Biochemist: The target is a WXG100 family type VII secretion target from Actinomycetes: MADINVTYGEMRQAAGQLTNFENQAGDVLKQAQAMITNLVNGGFVTAQASKAFDESYGNFTKGATQMLSGMTGMCDYLKQAADQMEHMDTSLANAIKGK

The starting nanobody, numbered sequentially, is: QVQLQESGGGLVQAGGSLRLSCAASRSISSFILTNWYRQPPGMQRELVATIVRNGFTSYADSVKGRFTISRDRARNTVYLQMNSLKPEDTGVYYCNAKSFRFLAFDEEDYWGQGTQVTVSS

Structural biologist: All structures and binding changes here come from a prediction model and its scoring of the interface, not from experiments.

Biochemist: What does p.Val52Ile + p.Phe56Ile + p.Ser58Asp do in the binder's CDR2?

Structural biologist: That candidate is far less likely to bind, by the model. Originally, Val52 touches target Thr65 and Leu68, Phe56 lies against those plus Leu29, Gln33 and Ala64, and Ser58 hydrogen-bonds to Thr65. The candidate cannot be placed reliably, and no single substitution can be blamed.

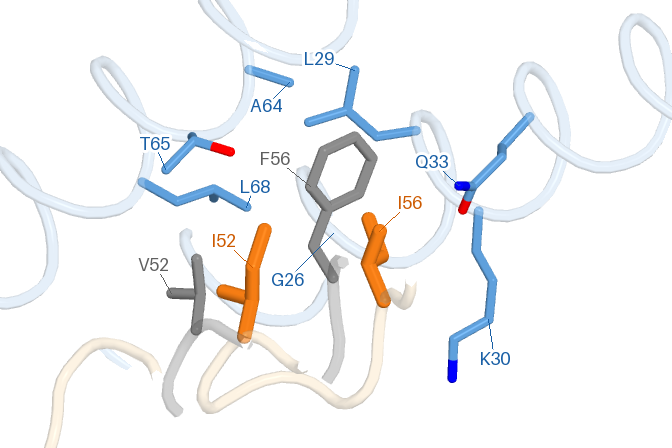
Binder p.Phe56Ile + p.Val52Ile near target Leu29, Thr65 and Leu68, with old side chains gray, new ones orange and target residues blue. Each close-up shows one of several predicted models, with close polar atoms joined by dashes; the description keeps to bonds found in a majority of the models.

Biochemist: And p.Ser58Asp alone?

Structural biologist: It scores about level with the start. Aspartate hydrogen-bonds to target Thr61 instead of Thr65, and binder Phe105 leaves target Tyr77. This points suspicion for the previous loss toward positions 52 and 56.

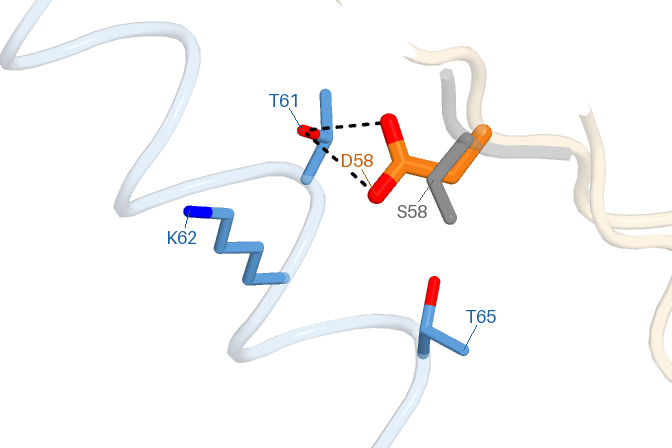
Binder p.Ser58Asp beside target Thr61 and Thr65.

Biochemist: What about p.Phe102Leu, in CDR3?

Structural biologist: Predicted binding hardly changes. Leucine loses target Gln84 but still packs against Tyr77, Gln80 and Ala81 and keeps the backbone hydrogen bond to Gln80, so the ring seems dispensable.

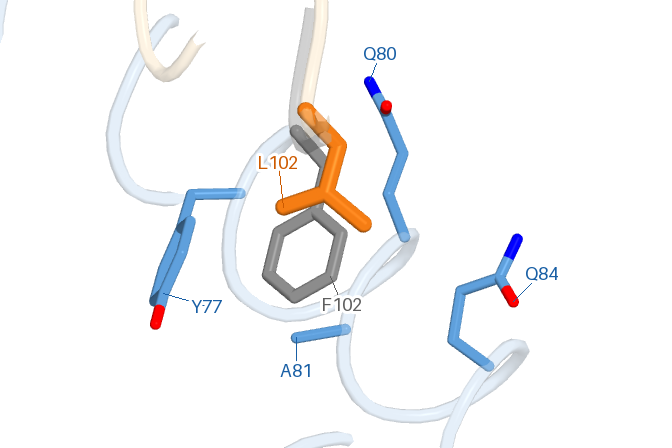
Binder p.Phe102Leu with target Tyr77, Gln80, Ala81 and Gln84.

Biochemist: How does p.Phe56Lys fare?

Structural biologist: It is far inferior by the score, with no dependable binding geometry. A flexible, charged side chain is probably a poor replacement for a ring covering the target's nonpolar Leu29, Ala64 and Leu68.

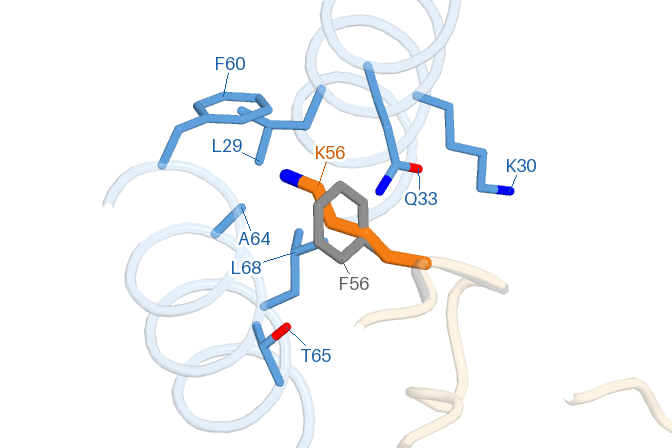
Binder p.Phe56Lys, overlaid on the earlier pose, near target Leu29, Ala64 and Leu68.

Biochemist: And p.Ser58Asn?

Structural biologist: Much the same as the start, which remains the template, our best so far. Like aspartate, asparagine touches target Thr61 and moves the hydrogen bond there, apparently an even trade.

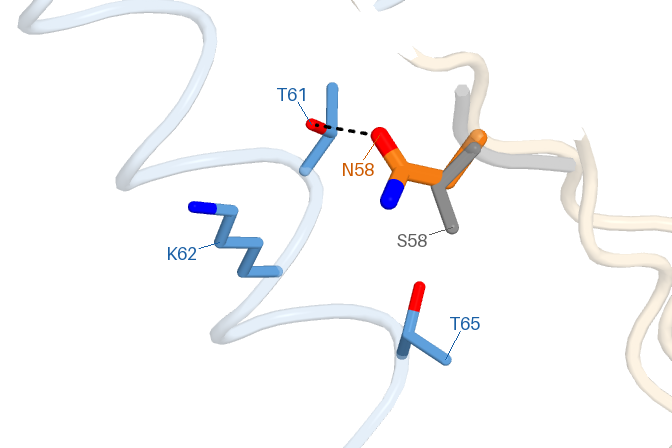
Binder p.Ser58Asn beside target Thr61 and Thr65.

Biochemist: What happens with p.Phe105Gly in CDR3?

Structural biologist: The model finds it more likely to bind, and it becomes the template. Phenylalanine rests against target Tyr77, whereas glycine makes no lasting contact, so contacts don't explain the gain. Perhaps glycine lets the loop settle more comfortably.

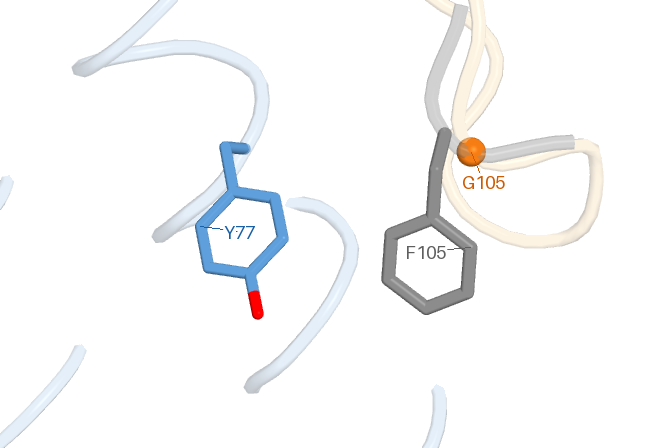
Binder p.Phe105Gly with target Tyr77.

Biochemist: On that template, what about p.Arg53Asn + p.Phe100Leu + p.Phe102Ile?

Structural biologist: Far inferior by the score, and no convincing complex emerges. In the template, Arg53 forms a salt bridge with target Asp76, and both phenylalanines lean on target Tyr77. Losing the charge may matter, but these effects aren't separated.

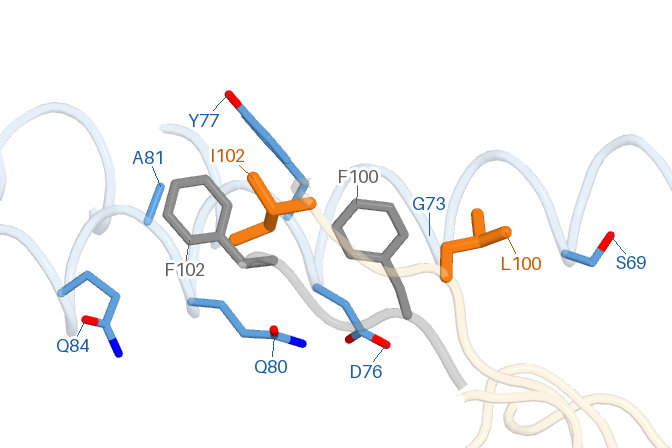
Binder p.Phe102Ile + p.Phe100Leu, overlaid on the earlier pose, near target Tyr77 and Gln80.

Biochemist: And p.Asn54Ala in CDR2?

Structural biologist: It is superior by the score and is carried forward. Alanine still touches target Leu68, though the backbone hydrogen bond to Lys30 drops out. Neighboring binder Arg53 gains a salt bridge to target Glu22, which may contribute.

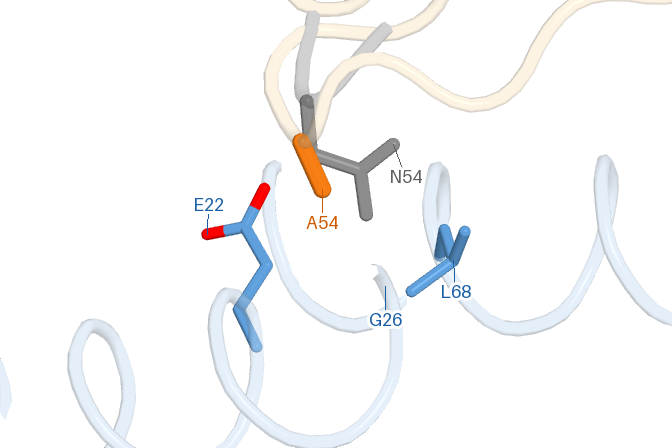
Binder p.Asn54Ala with target Glu22, Gly26 and Leu68.

Biochemist: What comes of p.Phe102Leu + p.Asp106Gly + p.Glu108Gln, all in CDR3?

Structural biologist: This candidate is more likely to bind, by the model, and all three join the template. Leu102 again gives up target Gln84, while positions 106 and 108 have no persistent contact before or after. Binder Phe100 adds packing against target Asp76 and Gln80, and the Glu22 bridge disappears. Removing two negative charges or loosening the loop might help, but no substitution can be credited individually.

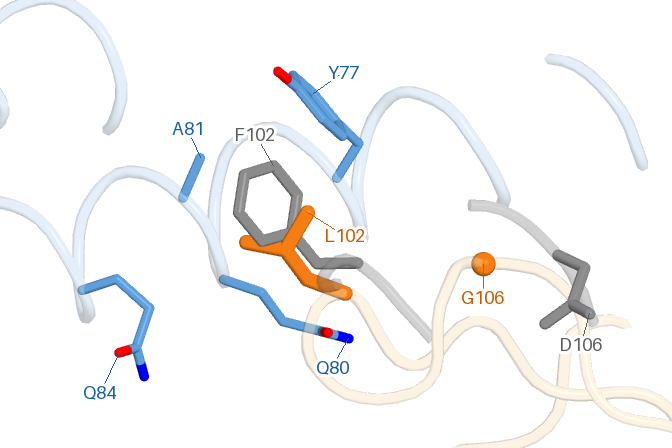
Binder p.Phe102Leu + p.Asp106Gly with target Tyr77, Gln80 and Gln84.

Biochemist: How about p.Ile32Phe + p.Ser58Asp + p.Leu102Gly, one in each CDR?

Structural biologist: Inferior to the template by the score. Position 32 still meets target Ser69 and Thr72, and Asp58 bonds to target Thr61. Gly102 keeps its backbone bond but loses its packing against target Tyr77, Gln80 and Ala81. Binder Phe100 shifts from Tyr77 toward target Thr72 and Gly73, losing its bond to Gln80. The missing leucine is a plausible cause, though unproven.

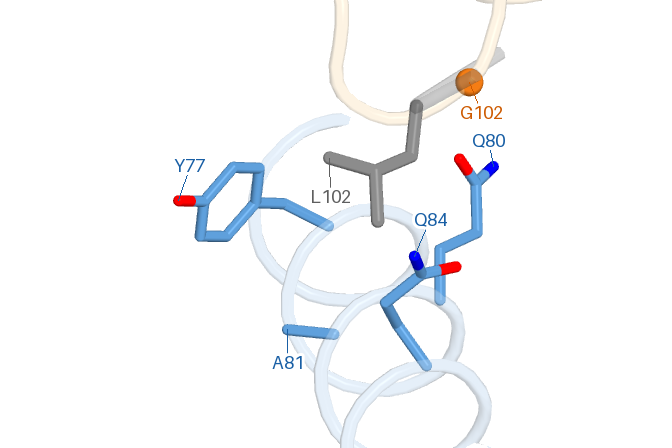
Binder p.Leu102Gly with target Tyr77, Gln80 and Ala81.

Biochemist: Does p.Phe31Leu in CDR1 change anything?

Structural biologist: The score barely moves. Either side chain only grazes target Thr72, so little seems to be at stake.

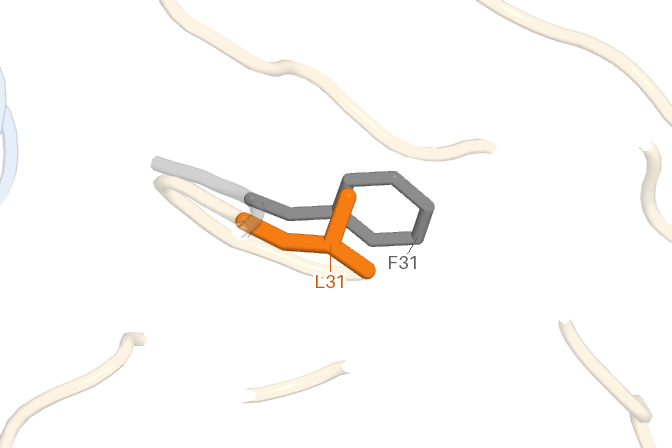
Binder p.Phe31Leu, with no target residue close enough to draw.

Biochemist: And p.Phe100Leu by itself?

Structural biologist: It is about as likely to bind as the template, by the model. Leucine loses packing against target Gln80 but keeps the backbone bond to it and still covers Asp76 and Tyr77. An aliphatic side chain apparently suffices.

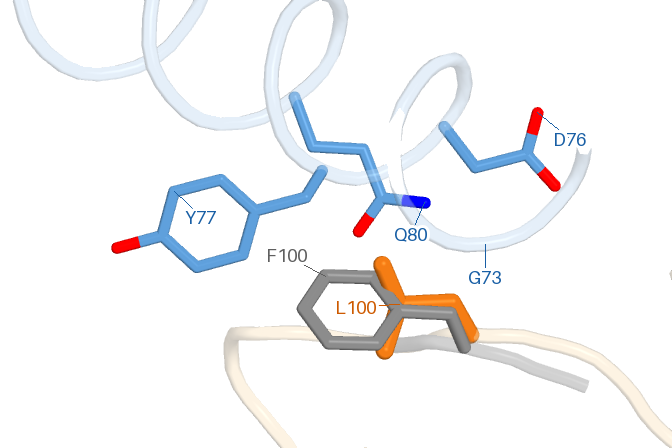
Binder p.Phe100Leu with target Asp76, Tyr77 and Gln80.

Biochemist: What of p.Thr57Ser + p.Phe100Ser + p.Arg101Lys?

Structural biologist: By the model, it is much less likely to bind. Position 57 retains its backbone bond to target Gln33, and 101 still just brushes target Gln80. Ser100 keeps its backbone bond but sheds the packing against target Asp76, Tyr77 and Gln80. That loss is the likeliest cause, although it isn't isolated. Binder Arg53 regains target Glu22 without rescuing the candidate.

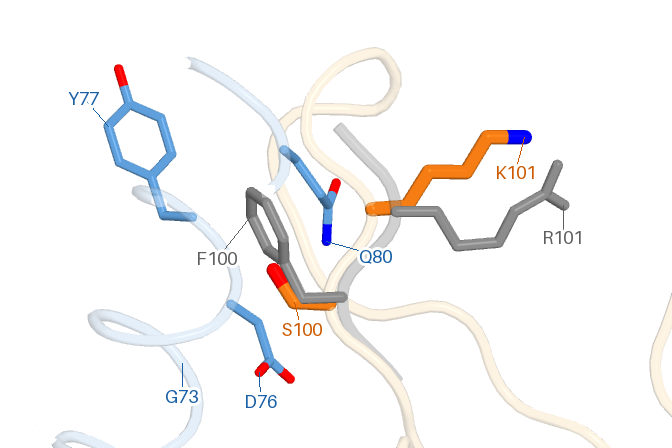
Binder p.Phe100Ser + p.Arg101Lys with target Asp76, Tyr77 and Gln80.

Biochemist: How does p.Ser58Asp do alone on the current template?

Structural biologist: Again, essentially a tie. Serine now scarcely reaches target Thr61 and Thr65, while aspartate hydrogen-bonds to Thr61. The cost of taking a carboxylate partly out of water may offset that bond.

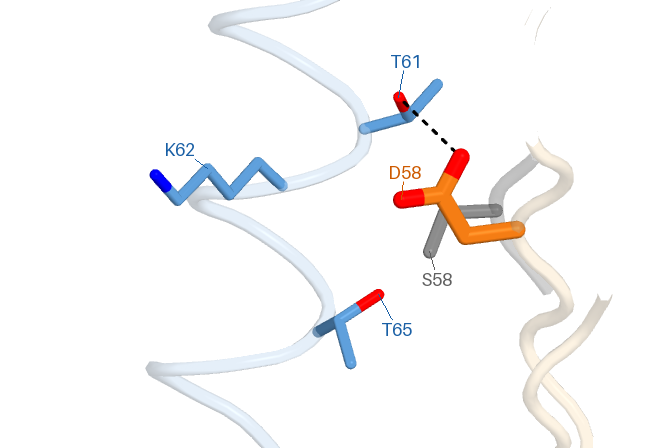
Binder p.Ser58Asp near target Thr61, Lys62 and Thr65.

Biochemist: And p.Arg53Phe + p.Phe56Ile + p.Leu103Met?

Structural biologist: The score marks it as far inferior, and its placement is uncertain. It removes the charge that pairs with target Asp76, replaces the ring spanning target Leu29, Phe60 and Leu68, and alters the side chain touching target Gln84. The first two changes echo earlier losses, but their shares are unknown.

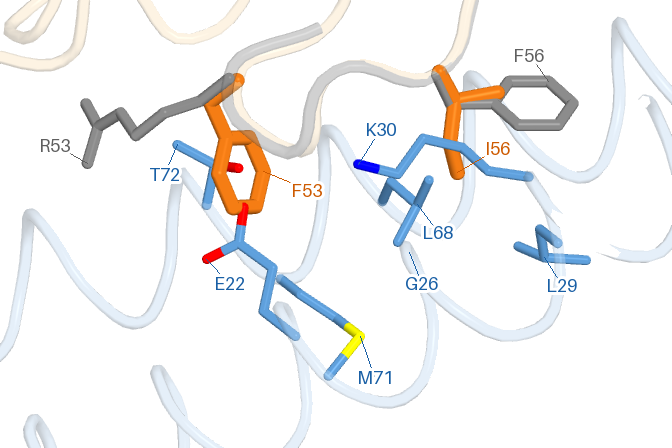
Binder p.Phe56Ile + p.Arg53Phe, overlaid on the earlier pose, near target Leu29, Leu68 and Thr72.

Biochemist: What does p.Phe100Tyr do?

Structural biologist: It leaves predicted binding about the same. Like leucine, tyrosine keeps the packing against target Asp76 and Tyr77 and the backbone bond to Gln80. Its hydroxyl brings no evident benefit.

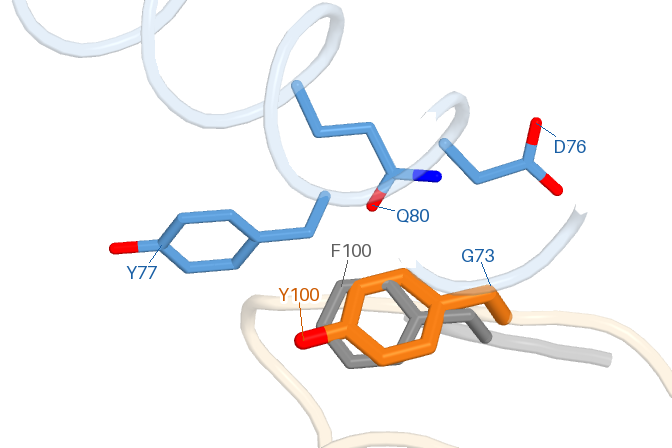
Binder p.Phe100Tyr with target Asp76, Tyr77 and Gln80.

Biochemist: And p.Ala104Leu in CDR3?

Structural biologist: Comparable to the template by the score. Neither residue engages the target consistently, so the extra nonpolar surface presumably goes unused.

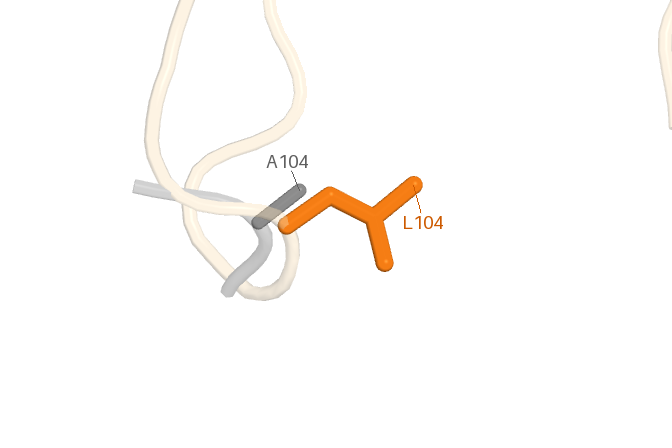
Binder p.Ala104Leu, with no target residue near enough to show.

Biochemist: What about p.Arg101Val?

Structural biologist: The model sees no real difference. Both residues merely skim target Gln80, suggesting that this positive charge contributes little.

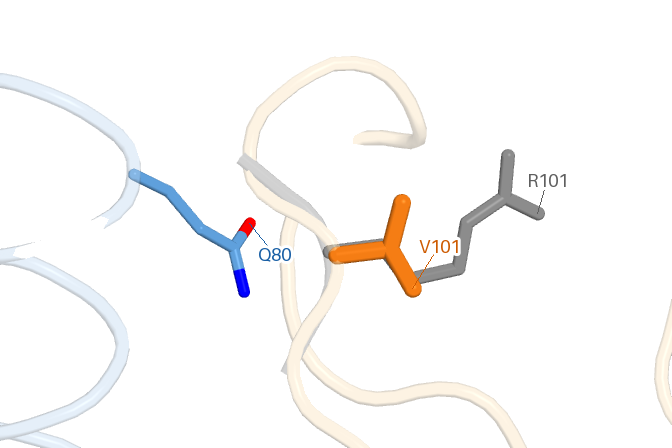
Binder p.Arg101Val beside target Gln80.

Biochemist: Which design comes out best overall?

Structural biologist: The template carrying p.Asn54Ala + p.Phe102Leu + p.Phe105Gly + p.Asp106Gly + p.Glu108Gln. By the model it is far more likely to bind than the start, though confidence in its interface is moderate.

Its sequence is: QVQLQESGGGLVQAGGSLRLSCAASRSISSFILTNWYRQPPGMQRELVATIVRAGFTSYADSVKGRFTISRDRARNTVYLQMNSLKPEDTGVYYCNAKSFRLLAGGEQDYWGQGTQVTVSS

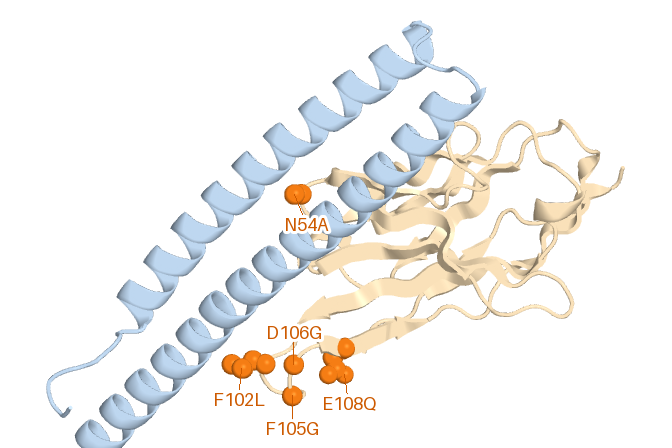
The final complex, with the target pale blue, the binder pale orange and side chains that differ from the start as orange spheres.

Biochemist: So what does this target want from a binder?

Structural biologist: The predictions favor two nonpolar anchors on its helices. In CDR2, Phe56 covers the patch around target Leu29, Phe60, Ala64 and Leu68, with Val52 alongside. Arg53 pairs with target Asp76, and the backbones of Ala54 and Thr57 bond to target Lys30 and Gln33 in the final complex. In CDR3, the surface around target Tyr77 and Gln80 favors substantial side chains: phenylalanine, leucine or tyrosine at 100, and leucine or phenylalanine at 102. Binder Ile32 and Leu103 add further packing.

The predictions also favor alanine at 54 and glycine at 105, while binder positions 31, 58, 101 and 104 tolerate the single substitutions tried. They argue against lysine at 56 and, on the weaker evidence of combined substitutions, against isoleucine there, replacing Arg53, or cutting 100 or 102 down to a very small residue.